# Reshaping a minibinder against a Mycobacterium bovis macro domain

The starting design is a helical minibinder of 79 residues. It lays helices 2 and 4, along with the start of helix 3 and the loop before it, against the macro domain of the DNA ADP-ribosyl glycohydrolase from Mycobacterium bovis. All structures and effects on binding described here are computed, and none has been tested by experiment.

Target sequence: MITYGSGDLLRADTEALVNTVNCVGVMGKGIALQFKRRYPEMFTAYEKACKRGEVTIGKMFVVDTGQLDGPKHIINFPTKKHWRAPSKLAYIDAGLIDLIRVIRELNIASVAVPPLGVGNGGLDWEDVEQRLVSAFQQLPDVDAVIYPPSGGSRA

Starting binder: QFEFLEKLSEEELEAAFERGQERMIDASDEEVEAFLAIAEEMARVLVKKGLKGSRFGKSLNRMIGYSEEYLQEKKEEAQ

Folding the sequences together gives this model.
Amino acid sequence: MITYGSGDLLRADTEALVNTVNCVGVMGKGIALQFKRRYPEMFTAYEKACKRGEVTIGKMFVVDTGQLDGPKHIINFPTKKHWRAPSKLAYIDAGLIDLIRVIRELNIASVAVPPLGVGNGGLDWEDVEQRLVSAFQQLPDVDAVIYPPSGGSRA
Amino acid sequence: QFEFLEKLSEEELEAAFERGQERMIDASDEEVEAFLAIAEEMARVLVKKGLKGSRFGKSLNRMIGYSEEYLQEKKEEAQ
């Protein structure tokens, strides 16, 4: 079921949280910096994976939190090649295919999703929202909580 | 002029690169271009040391490639 959230995605009561990342190992601004501060061990794993060339457009980088309470998975979704580079809708399209695969493979029942590639990535929310809705319609038994950009809520 | 880089170990080069990369988060495009020139010289030093294929050497060349791609796209958009 698709619903819309507001406020802080990192406080969502879902099994998985989606983070936006680049491929070079920097979480320097926006929601990515909040993820680095909240999940420093996840950031360490992400940074090492980037240094090995393992974080690429179109492929999720998933880290287990090891928590008894709260989210079980952080799904790092590459939306940019470099933190200064723009996002592209093609990156979102490729990544969504793999996100759906990961959700199915891990039997994830609920997921919080940010406005992928909007804001610092430069994509229009209308284009990204359409793609998110279309993707999660393929997963009718998954509770997908979509967080719009900050216009009246946080970006 | 970056002759001192040849005196640094791979670990020292990587540490210097990581410090510089962190400073680039909020840097101007001109500052990023200057840092890229330093990164390219580090890559040449790694080749000279036989370390092009090392983990850091590969990581550095990937980052240089992504940075060059971004700067080229920005120039094309300005035209």
């Amino acid at each position: 079921m698709i619903t819309y959230g507001s406020g802080d995605l990192l406080r969502a009561d879902t099994e998985a949280l989606v983070n936006t990342v680049n491929c070079v190992g920097v979480m320097g601004k926006g929601i990515a910096l909040q993820f680095k501060r909240r999940y420093p061990e996840m950031f360490t794993a992400y940074e090492k994976a980037c240094k090995r060339g393992e974080v690429t457009i179109g492929k999720m980088f998933v880290v287990d939190t090891g928590q008894l309470d709260g989210p079980k998975h952080i799904i790092n979704f590459p939306t940019k090649k470099h933190w200064r580079a723009p996002s592209k809708l093609a990156y979102i399209d490729a990544g969504l295919i793999d996100l759906i695969r990961v959700i199915r493979e891990l039997n994830i029942a609920s997921v919080a999703v940010p406005p992928l590639g909007v804001g610092n990535g430069g994509l229009d929310w209308e284009d990204v929202e359409q793609r998110l809705v279309s993707a999660f319609q393929q997963l009718p038994d998954v509770d997908a909580v979509i967080y719009p950009p900050s216009g009246g809520s946080r970006a | 002029q970056f002759e001192f880089l040849e005196k640094l170990s791979e670990e020292e080069l990587e540490a210097a690169f990581e410090r510089g990369q962190e400073r680039m988060i909020d840097a101007s495009d001109e500052e990023v271009e200057a840092f890229l020139a330093i990164a390219e010289e580090m890559a040449r030093v790694l080749v000279k040391k036989g370390l092009k294929g090392s983990r850091f050497g590969k990581s550095l060349n990937r980052m240089i490639g992504y940075s060059e791609e971004y700067l080229q796209e920005k120039k094309e958009e300005a035209q």

The site is formed largely by two target loops, C23 to K29 and K81 to K88, with K51 on a neighboring helix. Binder helix 2 passes the target's V26 and W83, while helix 4 runs from K51 to K88. Each mutant is compared with the parent, meaning the best design so far.

## R62K

Can lysine stand in for arginine on binder helix 4? R62K scores below the parent. R62 hydrogen-bonds to the backbone of target K51 and rests against G53, whereas the mutant cannot be placed reliably on the target. Lysine keeps the charge, so arginine's reach and broad hydrogen-bonding tip probably matter.

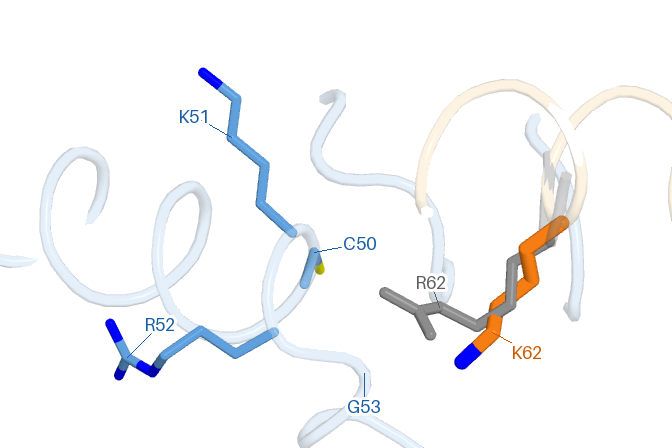
R62K near target C50, K51, R52 and G53, with the old side chain gray, the new one orange and target residues blue. Each close-up shows one of several predicted models, with close polar atoms joined by dashes; the discussion ignores those that don't recur across predictions.

## E14Q

What happens when a glutamate on helix 2 becomes an amide? The predicted effect of E14Q is negative. E14 only grazes target K51, yet the mutant has no dependable docked position. Charges attract over a distance, so even this loose pairing may help.

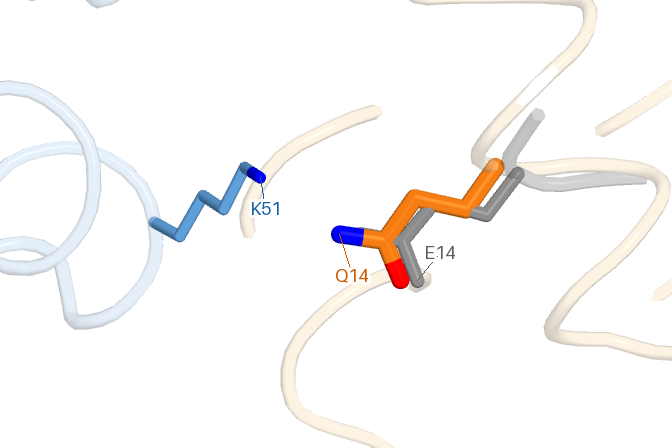
E14Q beside target K51.

## I25R

How does arginine fare at the end of helix 2? I25R is expected to be a weaker binder. I25 lies against target V26 and K29, and the mutant's placement is uncertain. A positive charge likely suits neither the greasy valine nor the positive lysine.

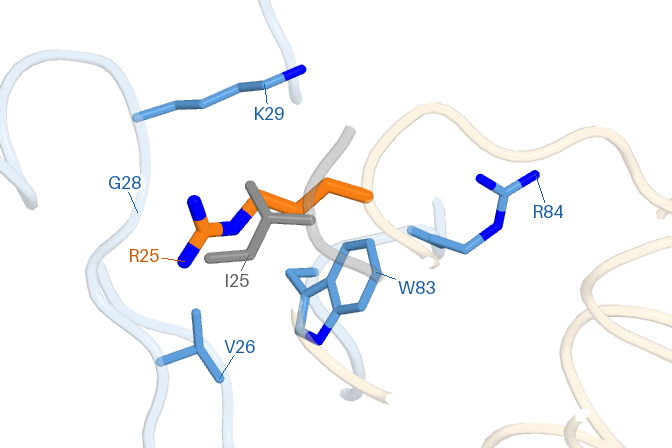
I25R with target V26, G28, K29, W83 and R84.

## E14Y

What about an aromatic ring at position 14? E14Y scores below the parent. The light touch on target K51 gives way to an unresolved binding mode. Tyrosine and glutamine differ in shape but both remove the charge, which suggests that the acid is what counts.

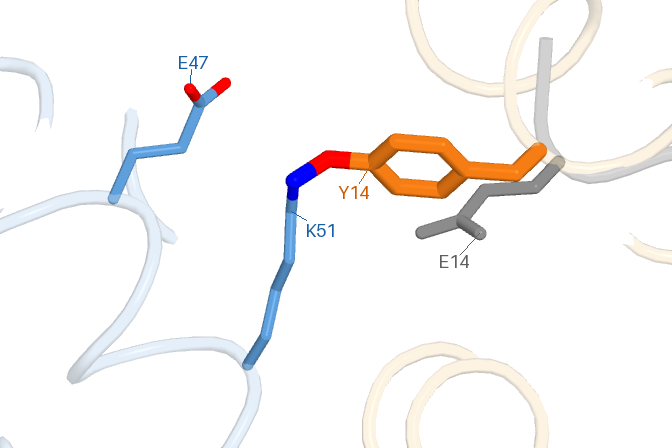
E14Y near target E47 and K51.

## E18L

How does leucine compare with glutamate one turn further along? E18L scores about level with the parent, which is retained. E18 forms a salt bridge with target K51, while leucine simply leans on that lysine. Contact with the lysine's hydrocarbon stem may make up for the lost bridge.

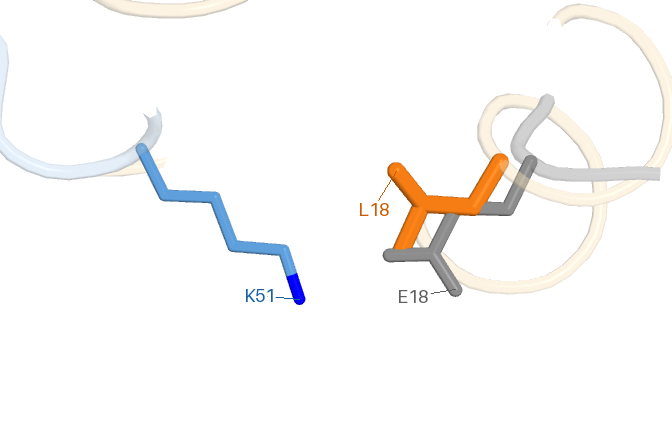
E18L beside target K51.

## A27M

What does a longer side chain do in the loop after helix 2? For A27M, the predicted effect is negative. A27 hydrogen-bonds to target R84 through its backbone, and the mutant finds no clear seat. Methionine has the same backbone, so its bulk may be disturbing the loop's fit.

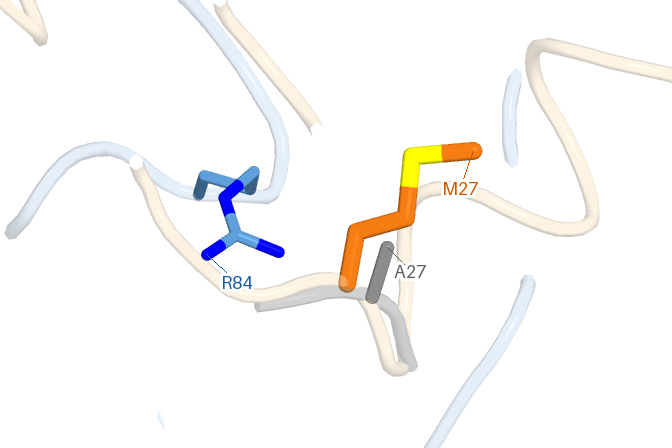
A27M beside target R84.

## D29N

Can asparagine replace aspartate at the start of helix 3? D29N is expected to be a weaker binder. D29 makes a salt bridge with target R84, and without it the modeled complex is unreliable. The two side chains are nearly the same shape, pointing to charge as the useful feature.

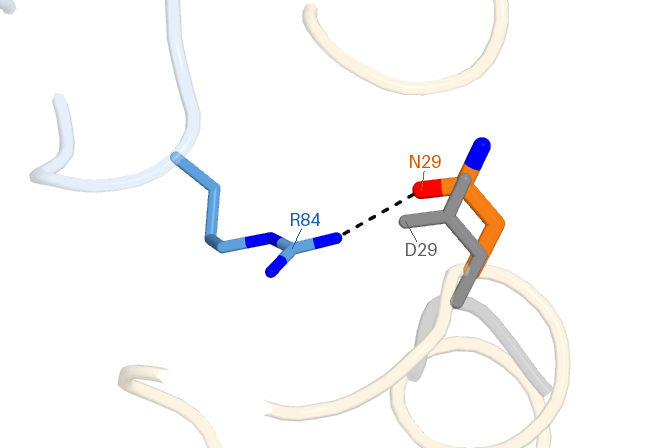
D29N beside target R84.

## E69K

What follows from reversing a charge on helix 4? E69K scores below the parent. E69 pairs with target K81, while the mutant's docking is left in doubt. Facing one lysine with another probably turns attraction into repulsion.

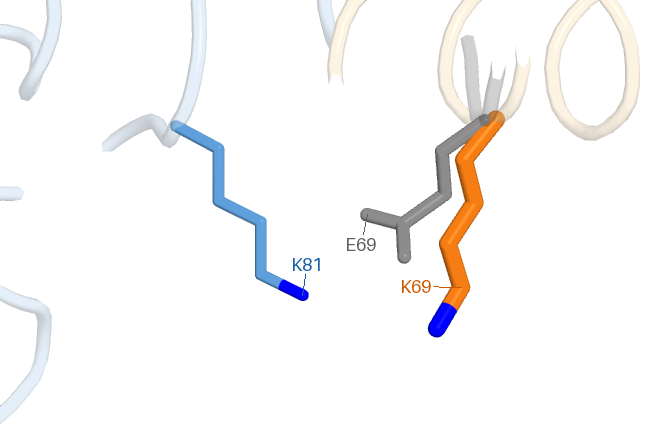
E69K, laid onto the parent's pose, beside target K81.

## R44K

How does an arginine-to-lysine swap play out on helix 3? The predicted effect of R44K is neutral, and it is not carried forward. Neither residue keeps steady contact with the target, which likely explains why the swap is tolerated here but not at 62.

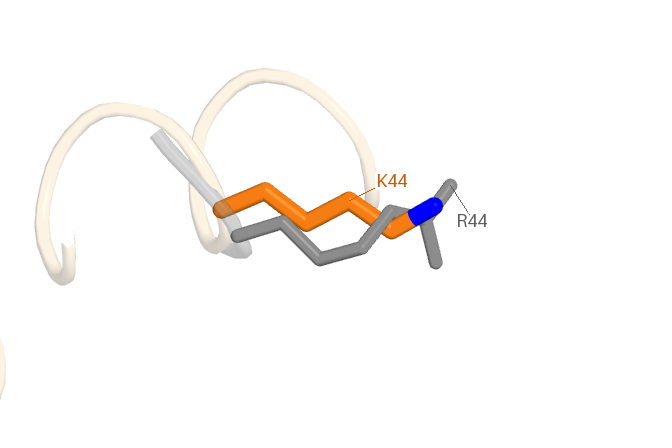
R44K, with no target residue close enough to be drawn.

## S59R

What if a serine on helix 4 becomes arginine? S59R scores below the parent. S59 sits against target K51, and the mutant lacks a convincing bound arrangement. Bringing a positive charge up to that lysine is a plausible cause.

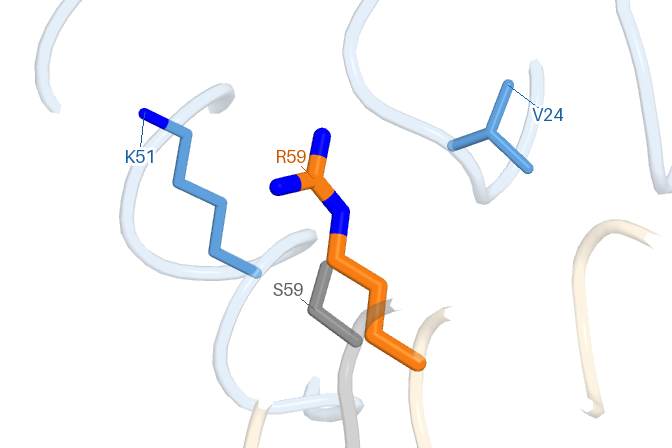
S59R near target V24 and K51.

## S59Y

How does tyrosine fare in the same place? S59Y is expected to be a much stronger binder and becomes the parent. Where serine meets only target K51, tyrosine lies against both C50 and K51 and hydrogen-bonds to the backbone of V24. The uncharged ring appears to span a gap and fix its hydroxyl on the far side.

Nearby, binder R62 gains a hydrogen bond to the target's C50 backbone, and binder Y66 trades contact with V24 for H82.

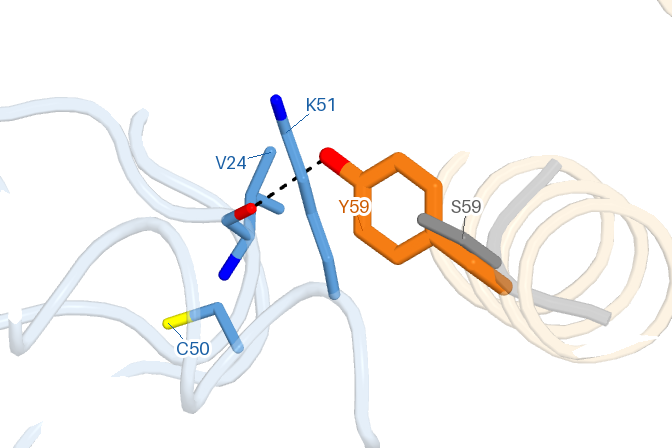
S59Y with target V24, C50 and K51.

## S67A

What does removing a hydroxyl from helix 4 do? S67A scores far below the new parent. S67 merely brushes target H82, yet the mutant cannot be docked with any certainty. So faint a contact does not explain so large a drop.

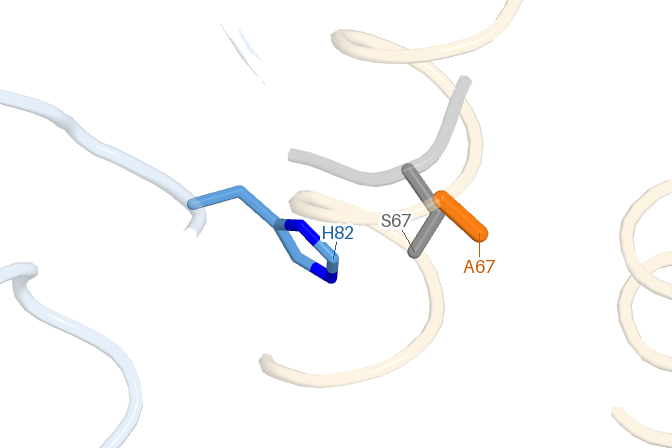
S67A, laid onto the parent's pose, beside target H82.

## Y59E

How does an acid do at position 59? The predicted effect of Y59E is strongly negative. Tyrosine's contacts with target V24, C50 and K51 give way to an ill-defined complex. Glutamate could in principle pair with K51, but this spot seems to need the ring's surface and reach more than an opposite charge.

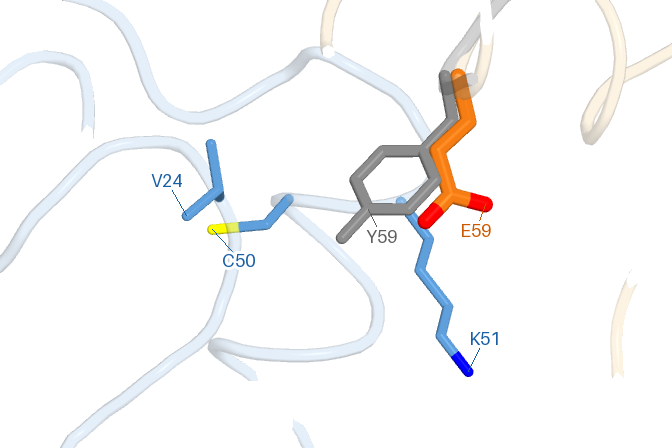
Y59E with target V24, C50 and K51.

## E18D

What comes of shortening the acid at position 18? E18D scores above the parent and takes its place. Both acids bridge to target K51, but glutamate also comes close to the target's negative E47. Aspartate seems to keep the attraction while escaping the repulsion. Leucine would offer neither, which could explain its earlier tie.

Elsewhere, binder Q21 and Y66 gain contact with target V26 and V24, respectively. The binder also loses M24's backbone hydrogen bond to R84, I25's contact with W83 and Y66's with C23.

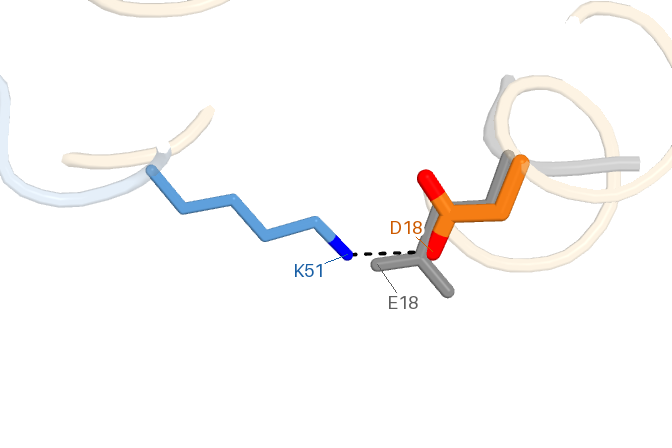
E18D beside target K51.

## M63Y

What happens when methionine on helix 4 becomes tyrosine? M63Y scores far above the parent and is carried forward. Both residues nestle against target V24 and H82, but tyrosine adds a hydrogen bond to H82, and binder Q21 gains one to target W83. A rigid ring with a polar tip probably suits this partly greasy, partly polar patch better than a flexible chain.

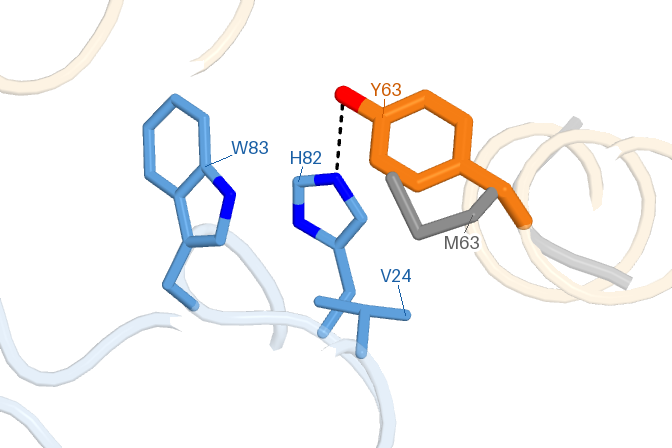
M63Y with target V24, H82 and W83.

## Y59R

How does arginine at 59 fare in this parent? Y59R is expected to be a much weaker binder. Arginine still touches target K51, but brings like charges together and gives up tyrosine's hold on V24 and C50.

Binder Q21 and R55 gain hydrogen bonds to the backbones of target V24 and K51, respectively. These apparently cannot compensate, especially as binder E14 loses a salt bridge to K51 and Q21 loses its bond to W83.

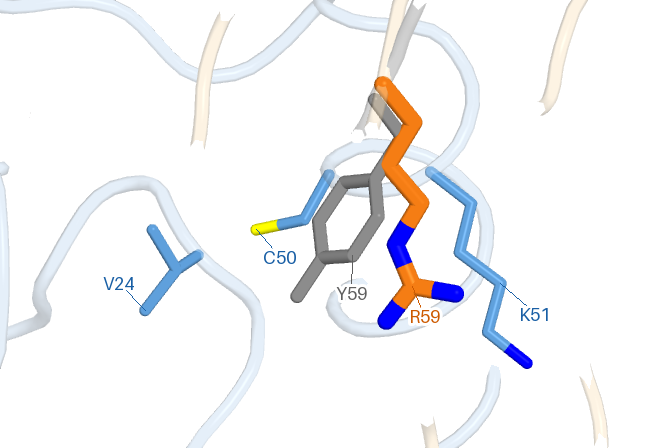
Y59R with target V24, C50 and K51.

## D26S

What does serine do in place of the loop's aspartate? D26S scores about the same as the parent, which stays. The salt bridge to target K29 disappears, and serine makes no lasting contact. That bridge may contribute little, as is common for charge pairs exposed to water.

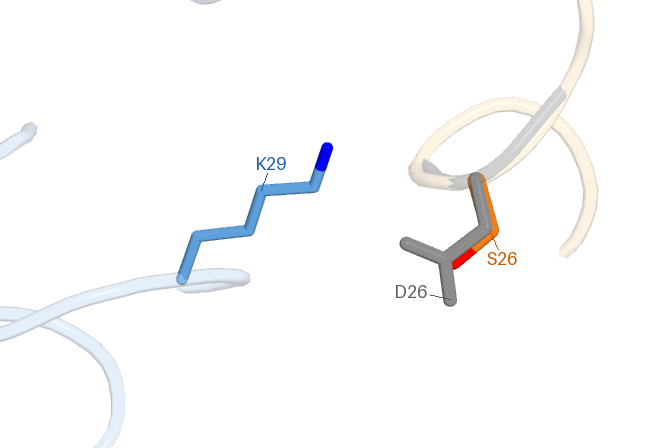
D26S near target K29.

## D18E

What if position 18 returns to glutamate? The predicted effect of D18E is strongly negative. The salt bridge with target K51 survives, but the longer acid again approaches E47. This supports the idea that length decides whether the acid meets repulsion here.

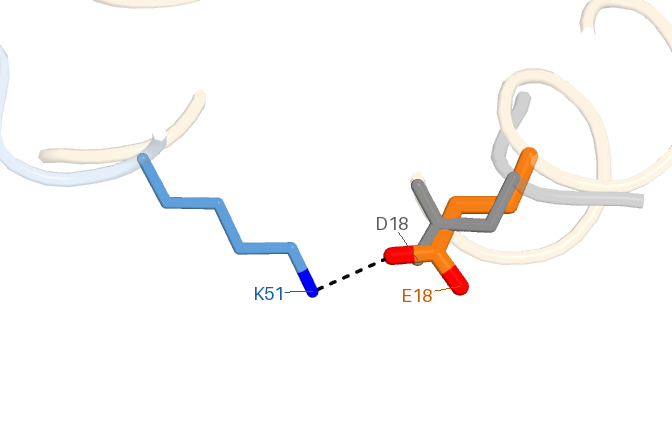
D18E beside target K51.

## M24F

How does phenylalanine compare with methionine on helix 2? M24F scores far below the parent. Binder M24 rests on target W83, which phenylalanine hardly reaches, and a new hydrogen bond from binder Y70 to target R84 does not rescue the mutant. The flexible methionine may follow the tryptophan's surface in a way the stiff ring cannot.

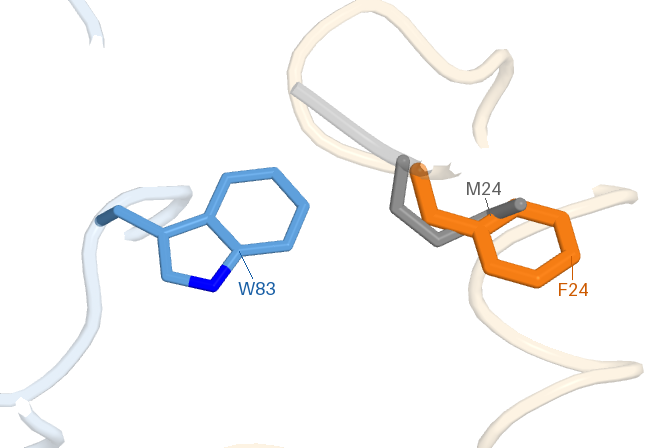
M24F beside target W83.

## The resulting design

The best design overall is E18D+S59Y+M63Y. It scores far above the start, and its interface is predicted with confidence.

Final binder: QFEFLEKLSEEELEAAFDRGQERMIDASDEEVEAFLAIAEEMARVLVKKGLKGSRFGKYLNRYIGYSEEYLQEKKEEAQ

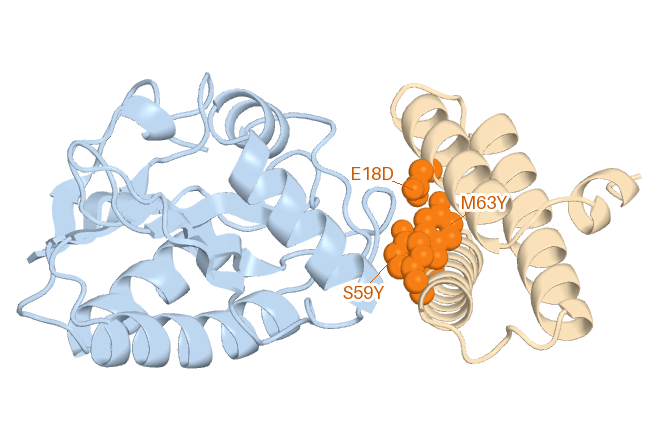
The whole final complex, with the target pale blue, the binder pale orange and the side chains that differ from the start as orange spheres.

## What this target wants

On binder helix 4, the predictions favor tyrosines that both cover surface and hydrogen-bond: Y59 against target V24, C50 and K51, and Y63 against V24 and H82. They also favor arginine at 62, bonding to the target backbone, and serine at 67, for reasons that remain unclear. Binder Y66, Y70 and E73 extend the interface but were not varied.

Around the target's positive residues, the predictions favor binder acids: E14 and a short D18 for K51, D29 for R84, and E69 for K81. The acid at 26 appears optional. Near target V26 and W83, they favor keeping the binder's nonpolar M24 and I25, followed by a small A27 in the loop.

The modeled results argue against positive charge at binder positions 25, 59 and 69, an acid at 59, a ring at 24, and an acid at 18 long enough to approach target E47.